The starting design was a 63-residue minibinder against a DUF4262 domain-containing protein from Streptomyces.

Target sequence: MEPNPDASAPPTARLTEDEARTTFAAECGARVIGGIYHSAYWETDYRVVGIHYGPAALTALGWDAGWAITIQDHHGVRTKSDLWDSTEDNDTETAVPSAGAYHVAHGAFPLGHYSNLDAARTHITALLAHESREHRPGPVVWIADLFDDPDSPLEAHLLGCHDQPAPTGYVITPLLVADHYDPTADE

Starting binder: SKVTKEQLEQFKKDFPEFAKENPDEDDMELGELFGRYVLEKYGIKAKFSVMAKIVKEYFAAQQ

Structure prediction before any mutation:
């Protein structure tokens, strides 16, 4: 481990978004929003519910950092800085999704169906950006009903105004899409 | 990069509940608390696992 000779001037949190994304990829590997991992170092399971760069990281943490990660575990939802050791490339994915479709709704009002989670999240993010055009919403996190179920329903929440994420009412419900009828399912 | 004894003693005074408990089972919480403490007060930046180890070893030596 090489010491930083400029310890009196710690690394700035003013990395560009591209620089922050590159640093995140180098330090955290292939971790993605919605991924469920086991930290061997901390001996705990967690879901990644948000990854934040630049000003979004400041908003999510309350201090300057290059990037921040919001996790969900048994204790709830917490945002960790780039000093959190589970950002190292030794965590293993413990569960993978099996859903074939994603239903998007706001409360009781259906908004669409998508073949992949990224499209579903993009729809909600676009609506949130439109709603907050002049007030800039906080960073979005995707909180699961069950943190360790890769097919759990998700609700979009906003960070930044309070010590708890604020629910938006936008929900993504994963759907199993069978490719054939299984008559044993009715027994 | 190295935390001083004076800084550790000040942490004990500011967070006595951690000095009284056995921290072995709360490494994540202790590392985050102490790591943030030394970053904010002294500008020392290091991974939370490193900070947890430093403070645990100090408390163990106090026993």
């Amino acid at each position: 481990m090489e010491p930083n000779p400029d310890a009196s001037a710690p690394p700035t949190a003013r990395l560009t978004e591209d620089e922050a994304r590159t640093t995140f990829a180098a330090e955290c590997g292939a971790r993605v929003i919605g991924g469920i991992y086991h930290s061997a170092y901390w001996e705990t399971d967690y879901r990644v519910v948000g990854i934040h760069y630049g000003p979004a990281a400041l908003t999510a943490l309350g201090w300057d950092a290059g990037w921040a990660i919001t996790i969900q575990d048994h204790h709830g939802v917490r945002t960790k800085s780039d000093l959190w050791d589970s950002t190292e490339d030794n965590d293993t994915e413990t569960a993978v999704p099996s859903a074939g479709a994603y239903h998007v709704a706001h409360g009781a009002f259906p908004l669409g169906h998508y073949s992949n989670l990224d499209a579903a999240r993009t729809h909600i993010t676009a609506l949130l950006a439109h709603e907050s055009r002049e007030h800039r919403p906080g960073p979005v996190v995707w909180i699961a009903d069950l943190f360790d179920d890769p097919d759990s329903p998700l609700e979009a929440h906003l960070l930044g105004c309070h010590d708890q994420p604020a629910p938006t009412g936008y929900v993504i419900t994963p759907l199993l899409v069978a490719d054939h009828y299984d008559p044993t399912a009715d027994e | 990069s190295k935390v001083t004894k004076e800084q550790l003693e000040q942490f004990k005074k500011d967070f006595p509940e951690f000095a009284k408990e056995n921290p072995d089972e709360d490494d994540m919480e202790l590392g985050e608390l102490f790591g943030r403490y030394v970053l904010e007060k002294y500008g020392i930046k290091a991974k939370f696992s490193v900070m947890a180890k430093i403070v645990k070893e100090y408390f163990a030596a106090q026993q």

All structures here were modelled, so every effect on binding is a prediction rather than a measurement.

From the binder's second helix, Asp27 and Met28 rested against target Trp42, Glu32 formed a salt bridge with target Lys80, and Arg36 lay on target Trp63. In the following loop, Lys45 and Lys47 touched target Leu83. From the third helix, Phe48 met target Leu83 and Trp84, while Ser49 sat against target Tyr41 and Trp42 and hydrogen-bonded to target Asp85.

## Mutant 1

What Asp27Phe, Glu32Thr, Phe48Tyr and Ser49Thr did to predicted binding, relative to the start, was essentially nothing. The last two mutations were conservative, keeping an aromatic ring and a small hydroxyl, while the first two removed negative charges. The mutant could not be placed reliably on the target, so any offsetting effects remained unknown. The start stayed the current lead.

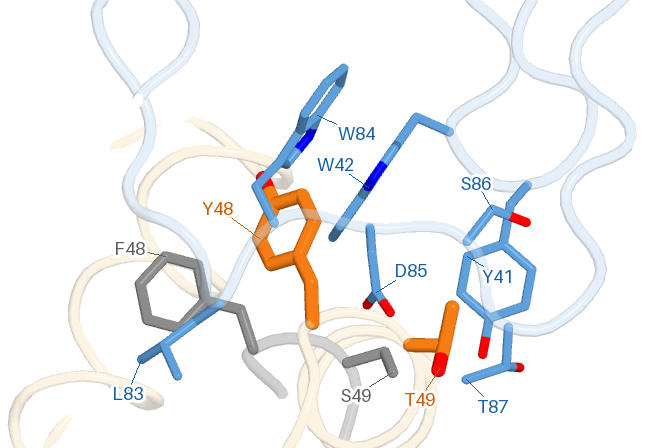
Phe48Tyr and Ser49Thr near target Tyr41, Trp42, Trp84 and Asp85, with old side chains gray, new ones orange and target residues blue. Throughout, dashed lines are the polar contacts of just the one model drawn; the text goes by what most predictions agree on, which may be fewer bonds.

## Mutant 2

Introducing Asp27Leu, Met28Gly, Leu39Met and Ser49Asn gave a decline in predicted binding. No dependable structure emerged. Glycine removed a side chain that had touched target Trp42, and it tends to loosen helices, but its share of the loss could not be separated from the others.

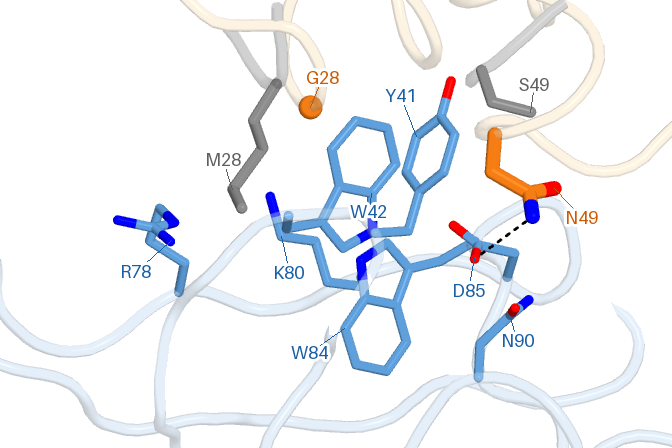
Ser49Asn and Met28Gly, with target Tyr41, Trp42, Lys80 and Asp85.

## Mutant 3

Together, Arg36Glu, Lys47Phe, Phe48Leu and Ser49Asn were predicted to destabilize the complex. The binding geometry was uncertain. The set reversed a charge beside target Trp63 and replaced three consecutive residues facing target Asp82 through Asp85, so either patch may have suffered.

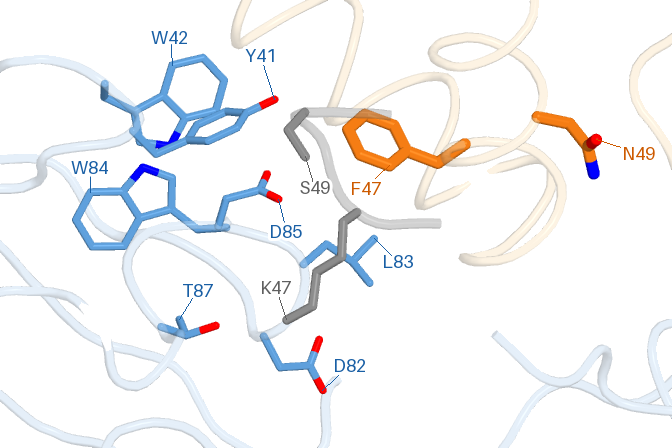
Ser49Asn and Lys47Phe laid onto the earlier design's pose, near target Tyr41, Asp82, Leu83 and Asp85.

## Mutant 4

With the start as the baseline, Glu29Gln and Lys56Met raised predicted affinity. Neither original residue had held a steady contact. Binder Gln29 now lay against target Arg78 and hydrogen-bonded to target Lys80, while binder Met56 reached target Trp42. An amide can accept a hydrogen bond from lysine and methionine suits an aromatic face, so either could have helped.

The binder also shifted: its Asp26 gained contact with target His75 and a salt bridge to target Arg78, while its Glu32 lost the bridge to target Lys80. This mutant became the current lead.

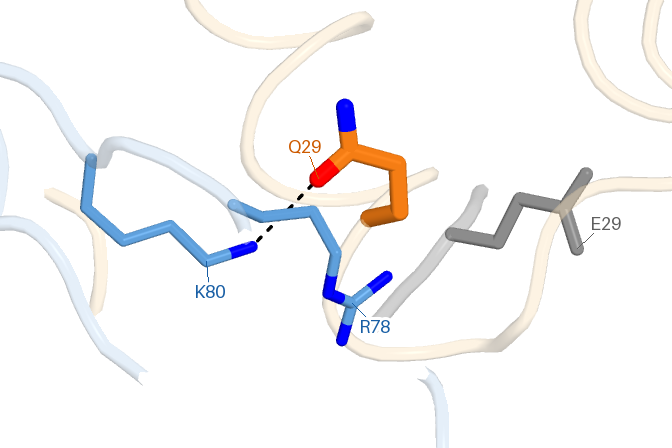
Glu29Gln beside target Arg78 and Lys80.

## Mutant 5

Modelled binding with Asp27Ser, Arg36Asp, Ala46Glu and Phe48Lys worsened sharply. In the current lead, Phe48 nestled among target Trp42, Leu83 and Trp84, and Arg36 leaned on target Trp63. The new charges may have suited those surroundings poorly, though there was no trustworthy structure to check.

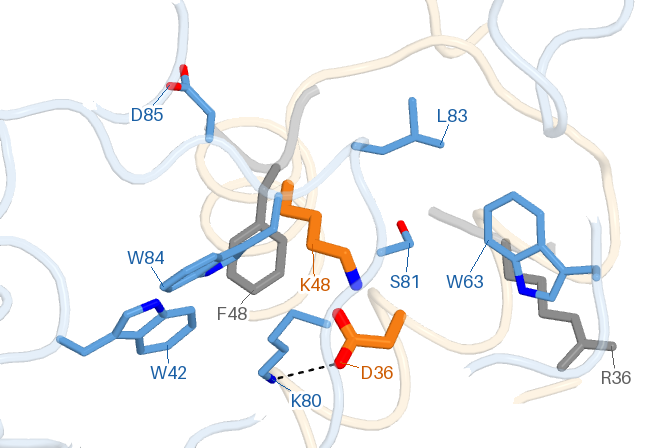
Phe48Lys and Arg36Asp, with target Trp42, Trp63, Lys80 and Trp84.

## Mutant 6

The effect of Glu32Thr and Ala52Trp was to reduce predicted binding greatly. Binder Glu32 had hydrogen-bonded to the side chain and backbone of target Ser81, and binder Ala52 had sat against target Trp42. Threonine may have been too short and tryptophan too bulky, but the mutant's placement was unresolved.

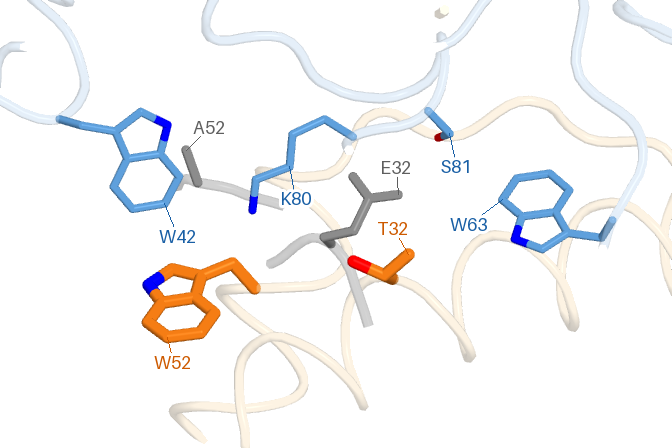
Glu32Thr and Ala52Trp near target Trp42, Lys80 and Ser81.

## Mutant 7

Introducing Met28Asp and Ser49Arg brought a drop in computed affinity. Binder Met28 had contacted target Trp42, Ile71 and Lys80, and binder Ser49 had hydrogen-bonded to target Asp85. Lost hydrophobic contact and crowding by arginine were both plausible, with no reliable model to decide between them.

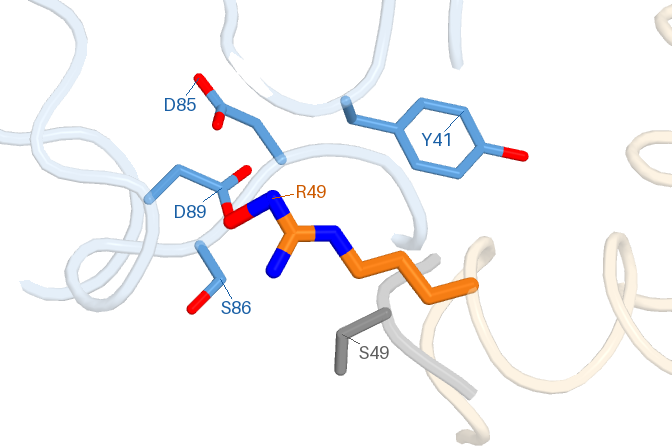
Ser49Arg beside target Tyr41, Asp85 and Ser86.

## Mutant 8

The predicted outcome of Lys45Ile was a more stable complex. Lysine had formed a salt bridge with target Asp82 and touched target Leu83. Isoleucine instead settled against target Pro10 and Pro11, and binder Leu39 also reached that Pro10. This small nonpolar cluster apparently outweighed the lost salt bridge, and the mutation was carried into the current lead.

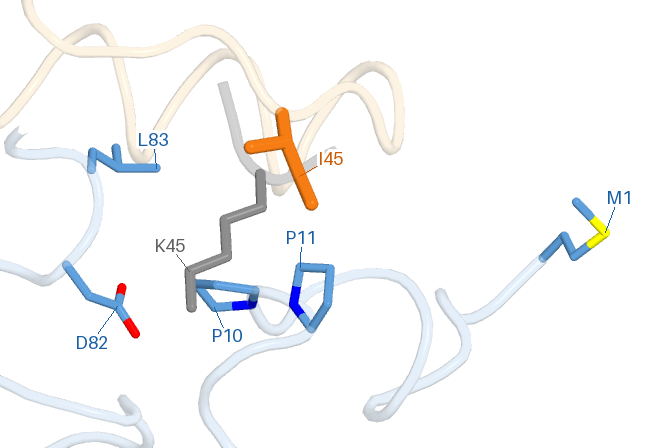
Lys45Ile with target Pro10, Pro11, Asp82 and Leu83.

## Mutant 9

Against the current lead, Leu39Tyr lowered predicted affinity substantially. Leucine had rested on target Pro10, whereas tyrosine lay against target Trp63 and hydrogen-bonded to target Asp64. Binder Ile45 also lost target Pro11. In this background, disturbing the cluster around the prolines probably cost more than the new contacts returned.

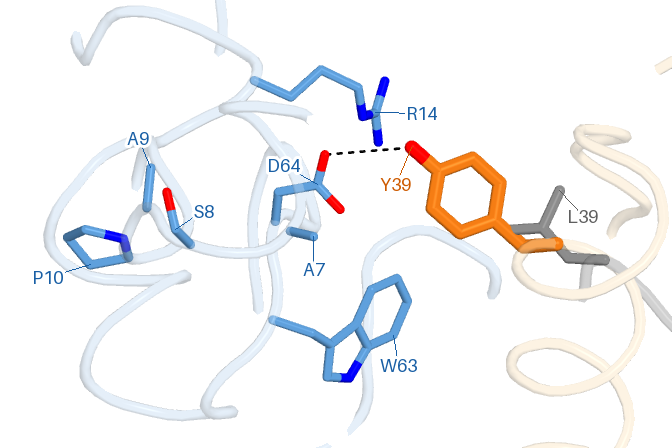
Leu39Tyr with target Pro10, Trp63 and Asp64.

## Mutant 10

Predicted binding with Leu39Tyr, Ile45Lys, Phe48Glu and Met56Lys improved. Binder Glu48 kept phenylalanine's backbone hydrogen bond to target Leu83 and added hydrogen bonds to target Trp42 and Trp84 and a salt bridge to target Lys80. Two indole NH groups and a lysine are good partners for a carboxylate, perhaps enough to offset the like charge of nearby target Asp85.

Binder Lys45 regained target Asp82, and binder Lys56 exchanged methionine's contact with target Trp42 for a hydrogen bond to the backbone of target Tyr41. Binder Tyr39 lay on target Trp63, while binder Arg36 and Glu40 gained hydrogen bonds to the target's Thr79 backbone and Trp63, respectively. Tyrosine may have fitted better with no Ile45 cluster to disturb, although no single mutation could be credited. All four entered the current lead.

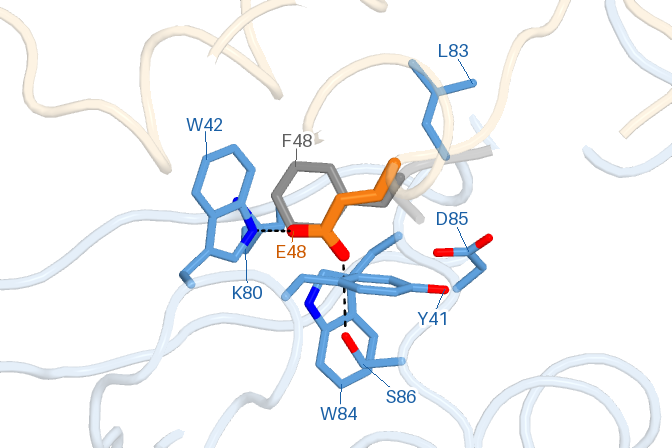
Phe48Glu among target Tyr41, Trp42, Lys80, Leu83, Trp84 and Asp85.

## Mutant 11

What Gln29Asn, Glu32Gln, Tyr39Leu and Lys47Tyr did to expected binding was reduce it. Binder Asn29 still reached target Arg78, but Gln32 lacked glutamate's bond to the target Ser81 side chain, and Leu39 fell away from target Trp63. Binder Tyr47 gave up a salt bridge to target Glu27 and a hydrogen bond to the target Asp82 backbone. The binder moved, and new contacts by its Met28 apparently did not compensate.

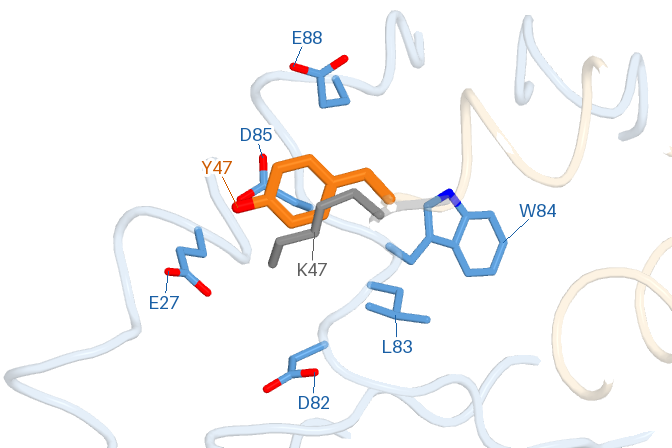
Lys47Tyr with target Glu27, Asp82, Leu83, Asp85 and Glu88.

## Mutant 12

Introducing Arg36His and Lys47His produced a steep decline in predicted binding. Binder His36 still touched target Trp63 but missed the target Thr79 backbone, and binder His47 lost lysine's bonds to target Glu27 and Asp82. As the binder repositioned, its Tyr39 and Glu40 left target Trp63. Histidine, shorter and mostly neutral, probably could not stand in for these long, positive side chains.

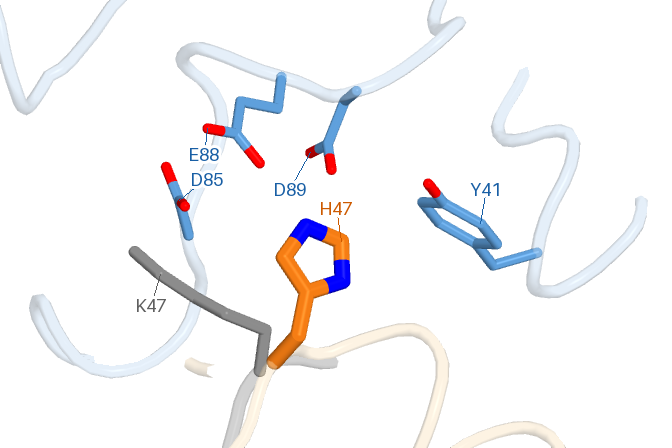
Lys47His near target Tyr41, Asp85 and Glu88, with the old binder laid onto the new pose.

## Mutant 13

Ala52Ile strongly destabilized the modelled complex. Both side chains touched target Tyr41 and Trp42, so the local contacts alone did not explain the loss. Elsewhere, binder Glu48 left target Tyr41, and binder Arg36 and Glu40 lost their hydrogen bonds. The branched side chain may have wedged apart surfaces that alanine allowed to meet.

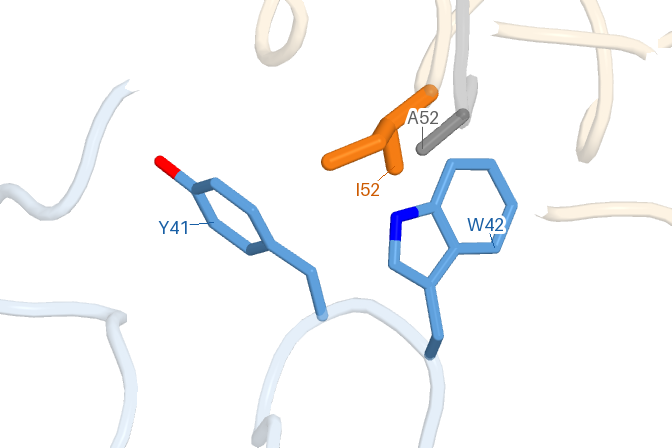
Ala52Ile against target Tyr41 and Trp42.

## Mutant 14

Relative to the current lead, Arg36Val lowered computed affinity. Arginine had lain along target Trp63 while hydrogen-bonding to the target Thr79 backbone. Valine only grazed target Trp63, Ser81 and Leu83, and binder Glu40 lost its bond to that tryptophan. This lone mutation suggested that position 36 needed both reach and a hydrogen-bond donor.

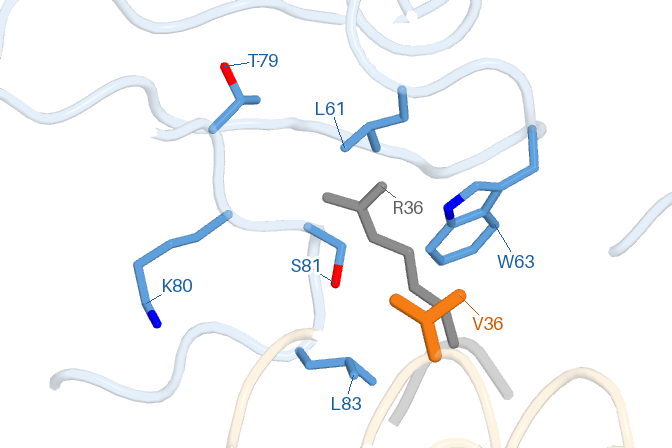
Arg36Val with target Trp63, Thr79, Ser81 and Leu83.

## Mutant 15

Predicted binding with Asp26Glu and Gln29Tyr worsened greatly. Despite keeping its charge, binder Glu26 lost aspartate's contact with target His75 and its salt bridge to target Arg78. Binder Tyr29 hydrogen-bonded to that arginine, but the binder shifted and its Asp27 and Met28 left target Trp42 and Lys80, respectively. Either larger side chain could have displaced this end of the interface.

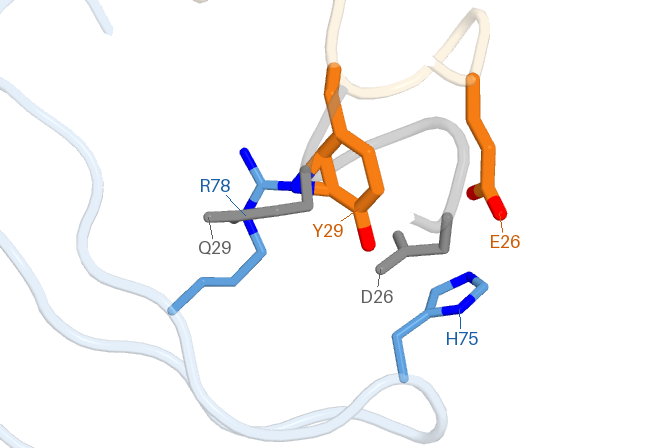
Gln29Tyr and Asp26Glu beside target His75 and Arg78.

## The best design and what the target favors

Mutant 10 ranked best overall, with far better predicted binding than the start. With positions 45 and 56 back to lysine, its net mutations were Glu29Gln, Leu39Tyr and Phe48Glu, and its interface was modelled with confidence.

Final binder: SKVTKEQLEQFKKDFPEFAKENPDEDDMQLGELFGRYVYEKYGIKAKESVMAKIVKEYFAAQQ

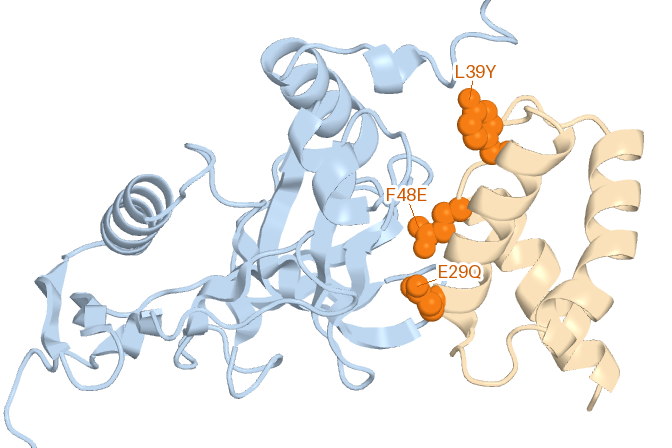
The final complex, with the target pale blue, the binder pale orange and side chains that differ from the start as orange spheres.

The predictions favor a binder that meets the target's aromatic patch with both packing and hydrogen bonds. That means glutamate at binder position 48 among target Trp42, Trp84 and Lys80, hydrophobic Met28 alongside, and small residues at 49 and 52. Along the second helix, they favor Glu32 bonding to target Ser81 and a long Arg36 spanning target Trp63 and Thr79. At the edges, binder Asp26 and Gln29 suit target Arg78, and binder Lys45 and Lys47 suit target Asp82 and Glu27. Most of these preferences rest on combined mutations.

The clearest things to avoid, according to the single mutants, are added bulk at binder position 52 and a short side chain at 36. Every mutant that replaced binder Lys47 also ranked lower. Binder positions 39 and 45 appear to depend on context: the predictions favor Ile45 with Leu39, and favor Tyr39 only in the company of Lys45, Glu48 and Lys56.